# Binder changes against 5-formyltetrahydrofolate cyclo-ligase

The target is 5-formyltetrahydrofolate cyclo-ligase from Clostridium.

Target sequence: MKNKIRKDIIGKRDSLDLEKKRNFDKIIIGKLKETEEYKKSKNIFIYIGFGSEIDTAKYIEEFLMEGKKVFVPRTNMVIKTMDAVEITSLKELERNKFGILEPNKNKESIDKNQLQLIIMPGVAFDIDKGRIGYGGGYYDKYMEYIAEGIPKIALAYELQIIDKVPREDHDILPDSIITEKRTIIQPVLE

Starting binder, the first baseline: MTVEELVEAVREIMEKLIEEAGFSESFVRMIVASNYNQNVPEEEEKAQLRLLLAYFEELYEEEMQ

Computed backbone of the complex, before any changes:
């Protein structure tokens, strides 16, 4: 099931040569910065990557220097919701007893309809932009009632593109997927 | 349980989620980062850690079914 696919893909991603990974990250972020969606956006929602994931944290300072406002996910595990909170520097965050950077828990979240670009995470994707996420369904729930026209771009390594993702009808799809090799845009069918 | 014992129990279930249940480490880290504040009175800190532990155990059980 989805768990087996997650483990398989994460295993492949973990095996990427570190120099290749760094180069792929640079290419992927460079492609993102060339999009009209990025150029026009002010309020950007983006995850903080860890381990073998694309190292988005490295590039957040560049986004801030380019005049973007950067928002990161915050969850409430009791009511199982997600919101988006601004960061102005990664350096102001403190590590907790788990070694994990703590975002400001008391900050007010942005109204999700004021976001202008959403960078979606995922473990696996297909060319029809099907997505296997991290687990827990937080992104799908968060985006369910978001304003139409807010672009959603997924970042992935090409190895994360598989033939067919198992899909559910309620899954929220990205508008495009950027890899180090290509940008996958869903064709218009109708 | 002490704060230290609860932290270790949470670390253990986090490892199981990642190694056995196939959750991404970034997801597990996001949950902890969002739901744990160590700068609160000790009894409140313990309550947060107990909730994290219970939440992660629920995720593990649901995924391993």
């Amino acid at each position: 099931m989805k768990n087996k696919i997650r483990k398989d893909i994460i295993g492949k991603r973990d095996s990427l040569d570190l120099e290749k990974k760094r180069n792929f990250d640079k290419i992927i972020i460079g492609k993102l910065k060339e999009t009209e969606e990025y150029k026009k956006s002010k309020n950007i929602f983006i995850y903080i990557g860890f381990g073998s994931e694309i190292d988005t944290a490295k590039y957040i300072e560049e986004f801030l220097m380019e005049g973007k406002k950067v928002f990161v996910p915050r969850t409430n595990m009791v009511i199982k919701t997600m919101d988006a909170v601004e960061i102005t520097s990664l350096k102001e965050l403190e590590r907790n007893k788990f070694g994990i950077l703590e975002p400001n828990k008391n900050k007010e979240s942005i109204d999700k309809n004021q976001l202008q670009l959403i960078i979606m995470p995922g473990v696996a994707f297909d060319i029809d932009k099907g997505r296997i996420g991290y687990g827990g369904g937080y992104y799908d729930k968060y985006m369910e009632y978001i304003a139409e026209g807010i672009p959603k771009i997924a970042l992935a390594y090409e190895l994360q593109i598989i033939d067919k993702v198992p899909r559910e009808d309620h899954d929220i799809l990205p508008d495009s997927i950027i890899t180090e090799k290509r940008t996958i845009i869903q064709p218009v069918l109708e | 349980m002490t704060v230290e014992e609860l932290v270790e129990a949470v670390r253990e279930i986090m490892e199981k989620l990642i190694e056995e249940a196939g959750f991404s480490e970034s997801f597990v880290r996001m949950i902890v980062a969002s739901n744990y504040n160590q700068n609160v009175p000790e009894e409140e800190e313990k309550a947060q850690l107990r909730l994290l532990l219970a939440y992660f155990e629920e995720l593990y059980e649901e995924e391993m079914q």

Every structure and every verdict on binding below is computed; none comes from a laboratory measurement.

## The helix 2 entrance and the loop beyond it

Step 1 makes one change, S24P, in the binder's loop just before helix 2. The variant is a better predicted binder than the baseline. Ser24 rests against the target's Tyr134, and Pro24 does the same. Nearby, the binder's Phe27 loses its contact with target Gly136. The contacts therefore show no gain that accounts for the result, though a less polar side chain may suit the face of Tyr134 better. S24P is carried forward into the new baseline.

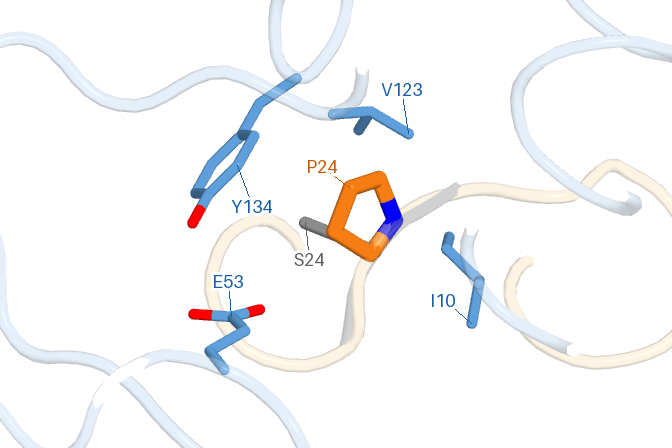
Close-up of S24P with target residues Ile10, Glu53, Val123 and Tyr134; the old side chain is gray, the new one orange and the target's residues blue. In every panel, a dashed line is a polar contact in that particular model; the description keeps to bonds found in a majority of the models.

Step 2 combines Y36L + Q38M, both in the binder's loop after helix 2. Predicted affinity is lower than the baseline's. Tyr36 lies against target Asn96 and Phe98; Leu36 keeps both contacts, and its backbone adds a hydrogen bond to Lys105. At position 38, the glutamine side chain hydrogen-bonds to the backbone of target Arg95 and Lys97. Met38 gives that up and touches Glu94, Arg95, Asn96 and Glu102 instead. A likely reason is the loss of polar pairing at position 38, but the two changes are not separated here. The baseline stays.

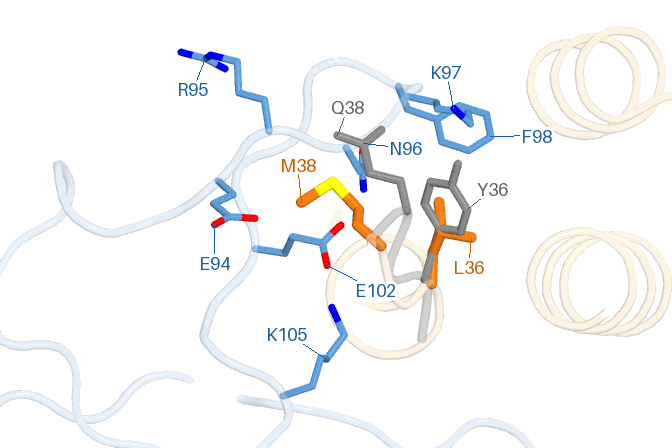
Close-up of Y36L and Q38M with target residues Glu94, Arg95, Asn96, Lys97, Phe98, Glu102 and Lys105.

Step 3 tests F27L alone, on the binder's helix 2. The change is computed to be unfavorable. Phe27 touches target Tyr134, Gly135 and Tyr138, whereas Leu27 keeps only Tyr134. The binder's Leu51 gains a contact with target Met77, but Ile31 loses one with Thr75. The smaller, non-aromatic side chain probably covers too little of this surface in this baseline, which is kept.

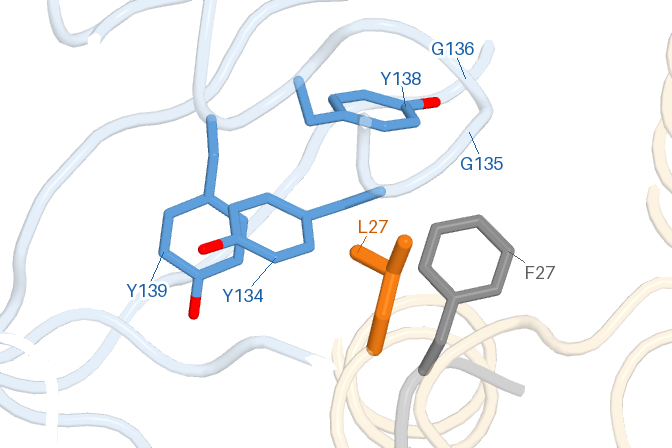
Close-up of F27L with target residues Tyr134, Gly135, Gly136, Tyr138 and Tyr139.

Step 4 joins F27L + R29F + Q38M, the first two on helix 2 and the third in the loop after it. This is a poorer predicted binder than the baseline. Leu27 now holds Tyr134 and Tyr138 but not Gly135. Arg29 packs against target Phe50 and Ile100 while sitting near the like charge of Arg95; Phe29 keeps the packing without that charge. Met38 again loses the side-chain hydrogen bonds to the target's backbone, this time touching Glu94, Asn96 and Lys97. Relief of the charge clash evidently does not make up for the rest, but no single change can be blamed. The baseline is unchanged.

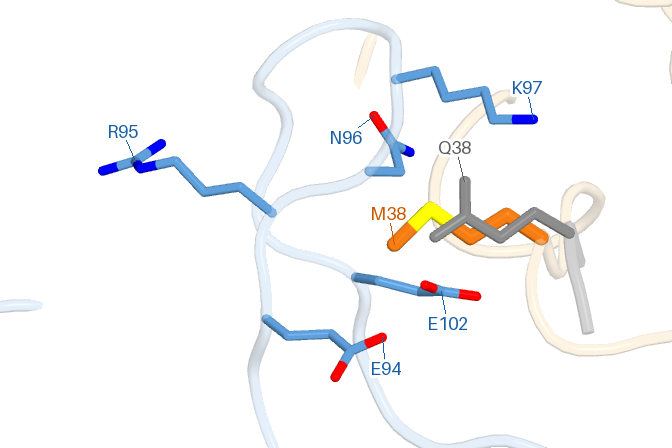
Close-up of Q38M with target residues Glu94, Arg95, Asn96, Lys97 and Glu102.

## Helix 1 and the target's N-terminal helix

Step 5 pairs V3I, near the start of the binder's helix 1, with G22Q, in the loop that follows this helix. Predicted affinity is about the same as the baseline's. Val3 and Ile3 both pack against target Lys97. Gly22 makes only marginal contact with the target's first helix, while Gln22 lies against Asn3 and Lys7. Elsewhere, the binder's Gln38 loses its hydrogen bond to the backbone of Arg95. The added contact may be worth little because it lies on a polar, charged surface. Neither change is carried forward.

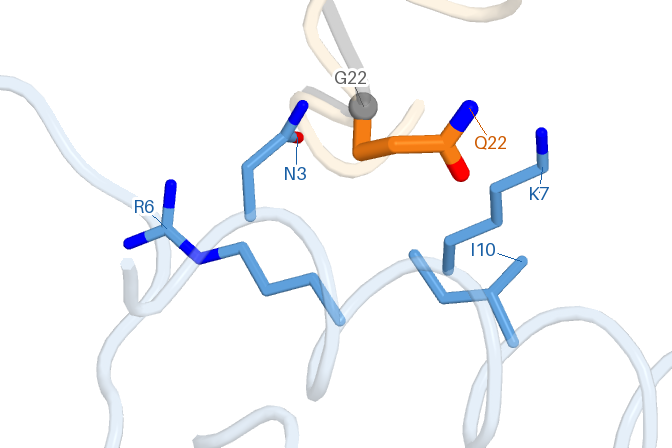
Close-up of G22Q with target residues Asn3, Arg6, Lys7 and Ile10.

Step 6 brings together E19H on helix 1 and R29A + S34D on helix 2. The trio is computed to be favorable, and all three changes enter the new baseline. Glu19 only grazes target Lys7, while His19 packs against Ile10. Ala29 still touches Phe50 and Ile100, without the arginine's positive charge near Arg95. Asp34 keeps Ser34's contact with Arg74 and its side-chain hydrogen bond to the backbone of Thr75; it also hydrogen-bonds to Thr75's side chain and forms a salt bridge with Lys105. The binder's Glu25 gains a salt bridge with Arg13, though it also comes near the like charge of Asp14. Better charge matching is a plausible common thread, but the credit cannot be divided among the three.

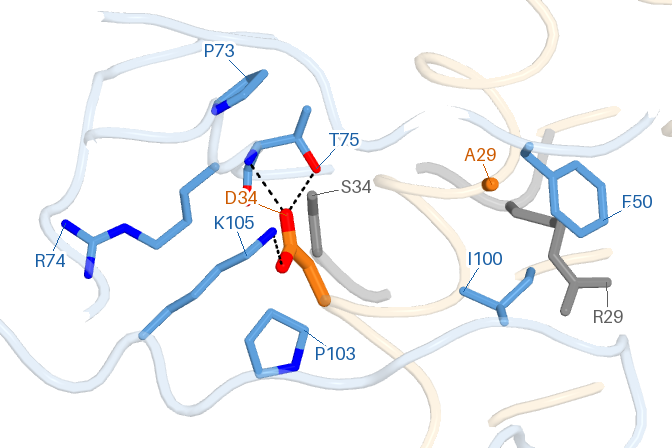
Close-up of R29A and S34D with target residues Phe50, Pro73, Arg74, Thr75, Ile100, Pro103 and Lys105.

Step 7 makes V10T + E20D, both on helix 1. There is no real difference in predicted affinity from the baseline. Val10 and Thr10 both rest against target Phe98. Glu20 has only a slight contact with Asn3, while Asp20 forms a salt bridge with Lys7. That new pairing brings no visible benefit, and the contacts do not say whether the more polar Thr10 offsets it. The baseline keeps Val10 and Glu20.

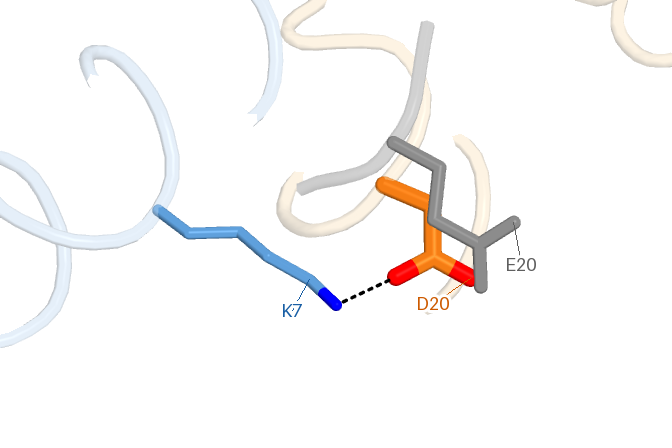
Close-up of E20D with target residue Lys7.

Step 8 changes a single residue, M14D, on the face of helix 1 that meets Phe98. The variant is a poorer predicted binder. Met14 packs against the target's Phe98; Asp14 has no lasting contact with the target, and the whole binder shifts. In the shifted arrangement, His19 loses Ile10, Phe23 loses Gly135 and Glu25 loses its salt bridge with Arg13, while Val3 meets Lys97 and Pro24 meets Ile10. A negative charge is probably a bad match for the greasy, aromatic surface of Phe98. Met14 stays in the baseline.

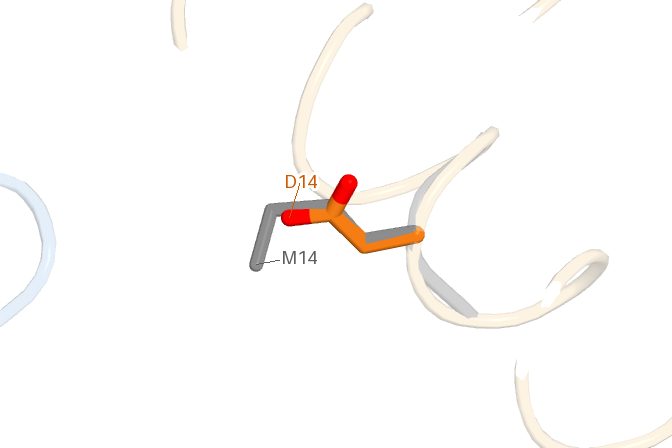
Close-up of M14D, with the old binder laid onto the new pose; no target residue is close enough to be drawn.

## Around Phe98

Step 9 trims a side chain with L49A, on the binder's helix 3. Predicted affinity is much lower. Leu49 packs against target Phe98, but Ala49 makes no lasting contact with the target. The binder's Asp34 does gain a contact with Thr75, which is clearly not enough. The simplest inference is that alanine is too small to fill the space beside Phe98. The baseline keeps Leu49.

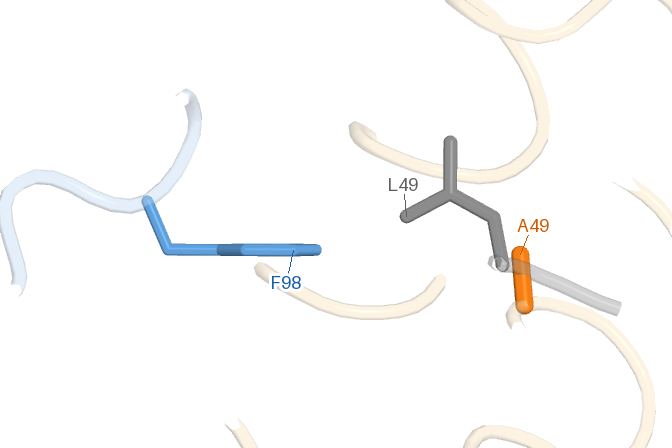
Close-up of L49A with target residue Phe98.

Step 10 returns to the loop after helix 2 with Y36M alone. The change is computed to be strongly unfavorable. Tyr36 packs on target Phe98; Met36 loses that contact, and only its backbone pairs with the target, through a hydrogen bond to Lys105. The surroundings suffer too: Asp34 loses its salt bridge with Lys105, and Gln38 loses its hydrogen bond to the backbone of Lys97. New contacts from Ala33 and Gln38 to Glu102, and from Leu51 to Met77, do not compensate. An aromatic side chain seems to suit Phe98 better than a flexible aliphatic one. Tyr36 remains.

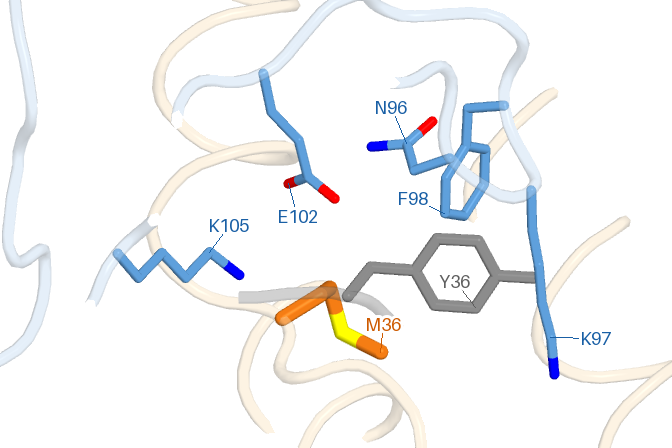
Close-up of Y36M with target residues Asn96, Lys97, Phe98, Glu102 and Lys105.

Step 11 combines R11K on helix 1 with F27L on helix 2. Together they give a better predicted binder, and both join the baseline. Arg11's side chain hydrogen-bonds to the backbone of target Lys97; Lys11 gives this up and packs against Phe98. In this baseline Phe27 touches only Tyr138, and Leu27 retains that contact, while the binder's Leu51 gains Met77. F27L does worse in step 3, where the phenylalanine has more contacts to lose, so its value may depend on the surrounding design. How much each change contributes here is unknown.

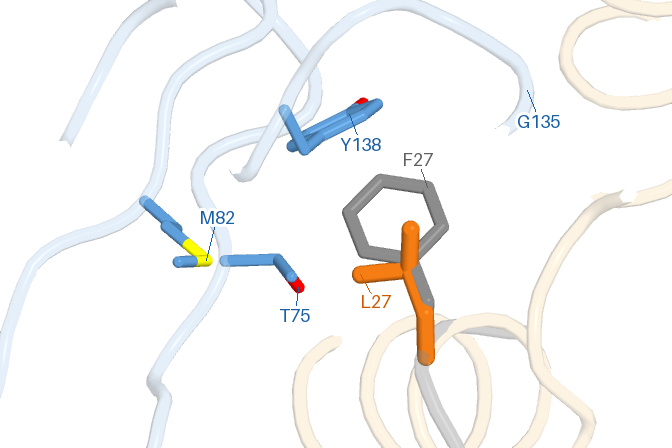
Close-up of F27L with target residues Thr75, Met82, Gly135 and Tyr138.

Step 12 sets Y36V in the loop beside E58D on helix 3. The pair is a far poorer predicted binder than the baseline. Tyr36 packs on target Phe98, and Glu58 forms a salt bridge with Lys80. For the variant, the modelling yields no trustworthy placement of the binder, so its new contacts cannot be read. The loss of the aromatic ring at position 36 is a reasonable suspect, in keeping with step 10, but E58D may also contribute. Neither change is kept.

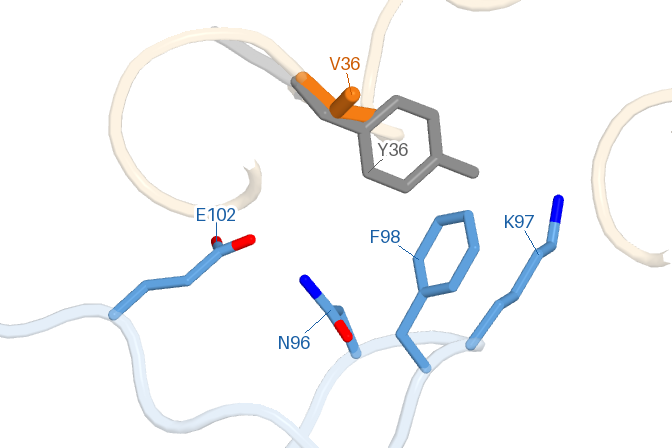
Close-up of Y36V, with the variant laid onto the earlier design's pose, and target residues Asn96, Lys97, Phe98 and Glu102.

Step 13 swaps similar side chains, I18L on helix 1 and L49I on helix 3. Predicted affinity falls below the baseline's. Ile18 packs against target Ile10, while Leu18 hardly reaches it. Leu49's contact with Phe98 disappears with Ile49, and the binder's Met14 also lets go of Phe98. Asn35 gains hydrogen bonds to Thr75 and to the backbone of Met77, without rescuing the design. Since both swaps preserve size and greasiness, the difference probably lies in the branching of the side chains. The baseline stands.

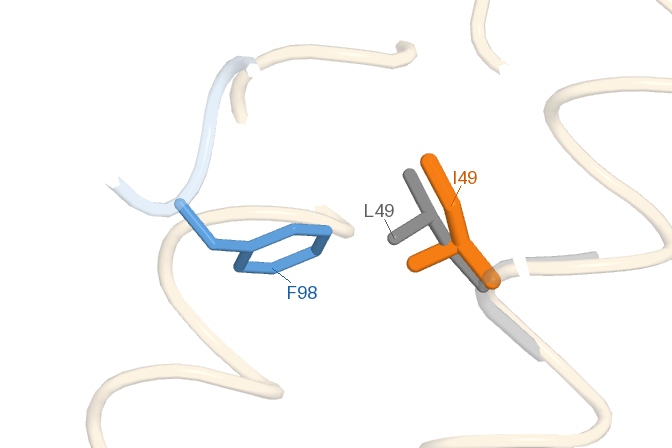
Close-up of L49I with target residue Phe98.

## The Phe50 loop and the Thr75 strand

Step 14 makes H19E on helix 1 and A29M on helix 2. The result is a poorer predicted binder. His19 packs on target Ile10, whereas Glu19 has no lasting contact with the target. Met29, like Ala29, touches Phe50 and Ile100. The binder also takes up a different position, which blurs any residue-by-residue comparison. One likely factor is that a charged glutamate suits greasy Ile10 poorly, but the larger Met29 cannot be cleared. His19 and Ala29 stay.

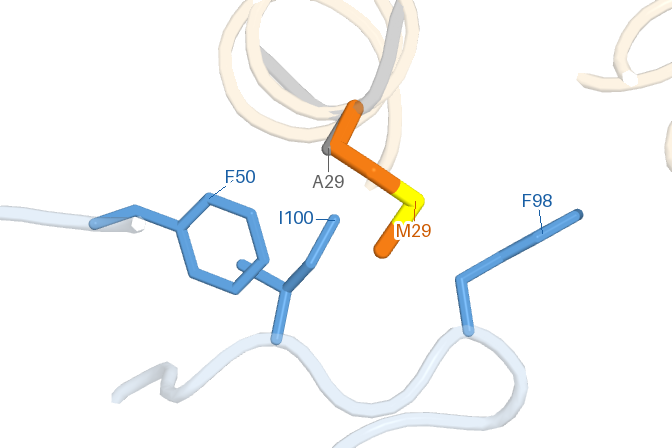
Close-up of A29M, with the old binder laid onto the new pose, and target residues Phe50, Phe98 and Ile100.

Step 15 combines E25F at the start of helix 2 with Y55V + M64N on helix 3. Predicted affinity drops sharply. Glu25 forms a salt bridge with target Arg13 and side-chain hydrogen bonds with the loop at Ser52 and Glu53, despite the like charges of Asp14 and Glu53 nearby. Phe25 keeps packing on Phe50 and Gly51, and a backbone hydrogen bond to Glu53, but loses the rest. Val55 still touches Met77 but gives up Tyr55's contact with Lys80 and hydrogen bond to Tyr138. Position 64 barely meets Asn3 either way. The lost polar pairing at positions 25 and 55 probably matters, in shares that cannot be told apart. The baseline is retained.

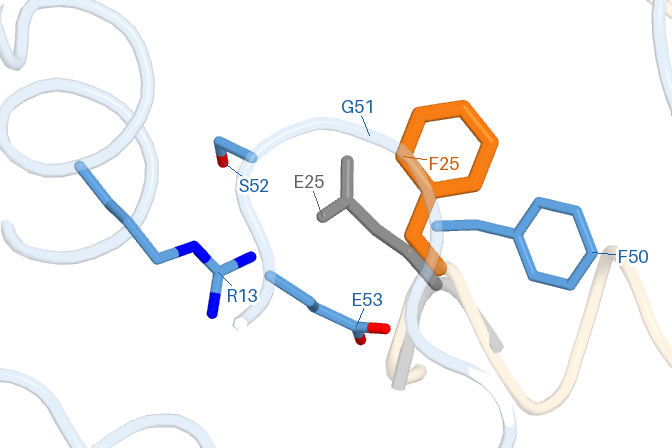
Close-up of E25F with target residues Arg13, Phe50, Gly51, Ser52 and Glu53.

Step 16 tests D34S alone, on helix 2. The change is computed to be unfavorable. Asp34 forms a salt bridge with target Lys105 and hydrogen-bonds to both the side chain and the backbone of Thr75. Ser34 keeps the backbone hydrogen bond and the packing on Arg74, but loses the other two interactions. Several contacts shift elsewhere, including the loss of His19 on Ile10 and of Glu62's salt bridge with Lys80. The missing negative charge opposite Lys105 is the likeliest reason. Asp34 stays in the baseline.

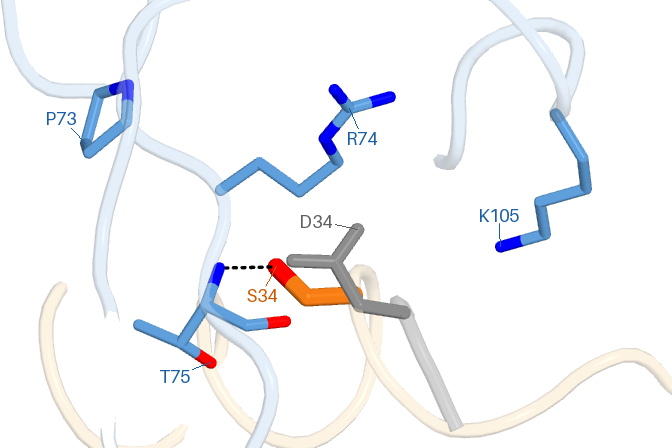
Close-up of D34S with target residues Pro73, Arg74, Thr75 and Lys105.

## The best design and what this target wants

The best design overall is the baseline set at step 11, carrying R11K + E19H + S24P + F27L + R29A + S34D. It is a far better predicted binder than the starting design.

Best binder: MTVEELVEAVKEIMEKLIHEAGFPESLVAMIVADNYNQNVPEEEEKAQLRLLLAYFEELYEEEMQ

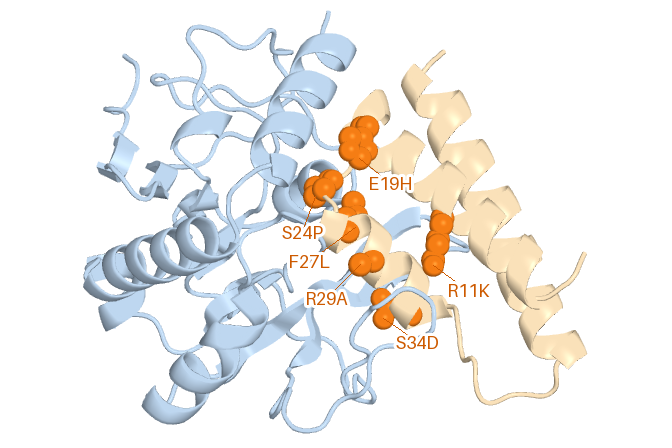
The whole final complex, with the target pale blue, the binder pale orange, and the side chains that differ from the start shown as orange spheres.

The predictions favor a greasy and aromatic cluster around the target's Phe98. Position 49 wants leucine: alanine is much poorer, and isoleucine appears only in a losing pair. Position 36 wants tyrosine, since no aliphatic replacement holds up. Position 14 wants an uncharged, greasy side chain such as methionine, not aspartate.

Around this cluster, charge and polarity need to match. Aspartate at 34 is well supported, facing Lys105 and Thr75. Glutamate at 25 suits Arg13 and the Ser52–Glu53 loop, and glutamine at 38 suits the exposed backbone near Lys97, though the evidence against their replacements comes only from combined changes.

Other preferences are looser. Proline at 24 helps by itself, for reasons the contacts leave open. Histidine at 19 and alanine at 29 belong to a winning trio but are never tested alone. Leucine at 27 loses in the early baseline and wins later beside R11K, so it should be judged in context. What the predictions most clearly advise against is putting charge against Phe98, shrinking the side chain at 49, or giving up the aromatic ring at 36.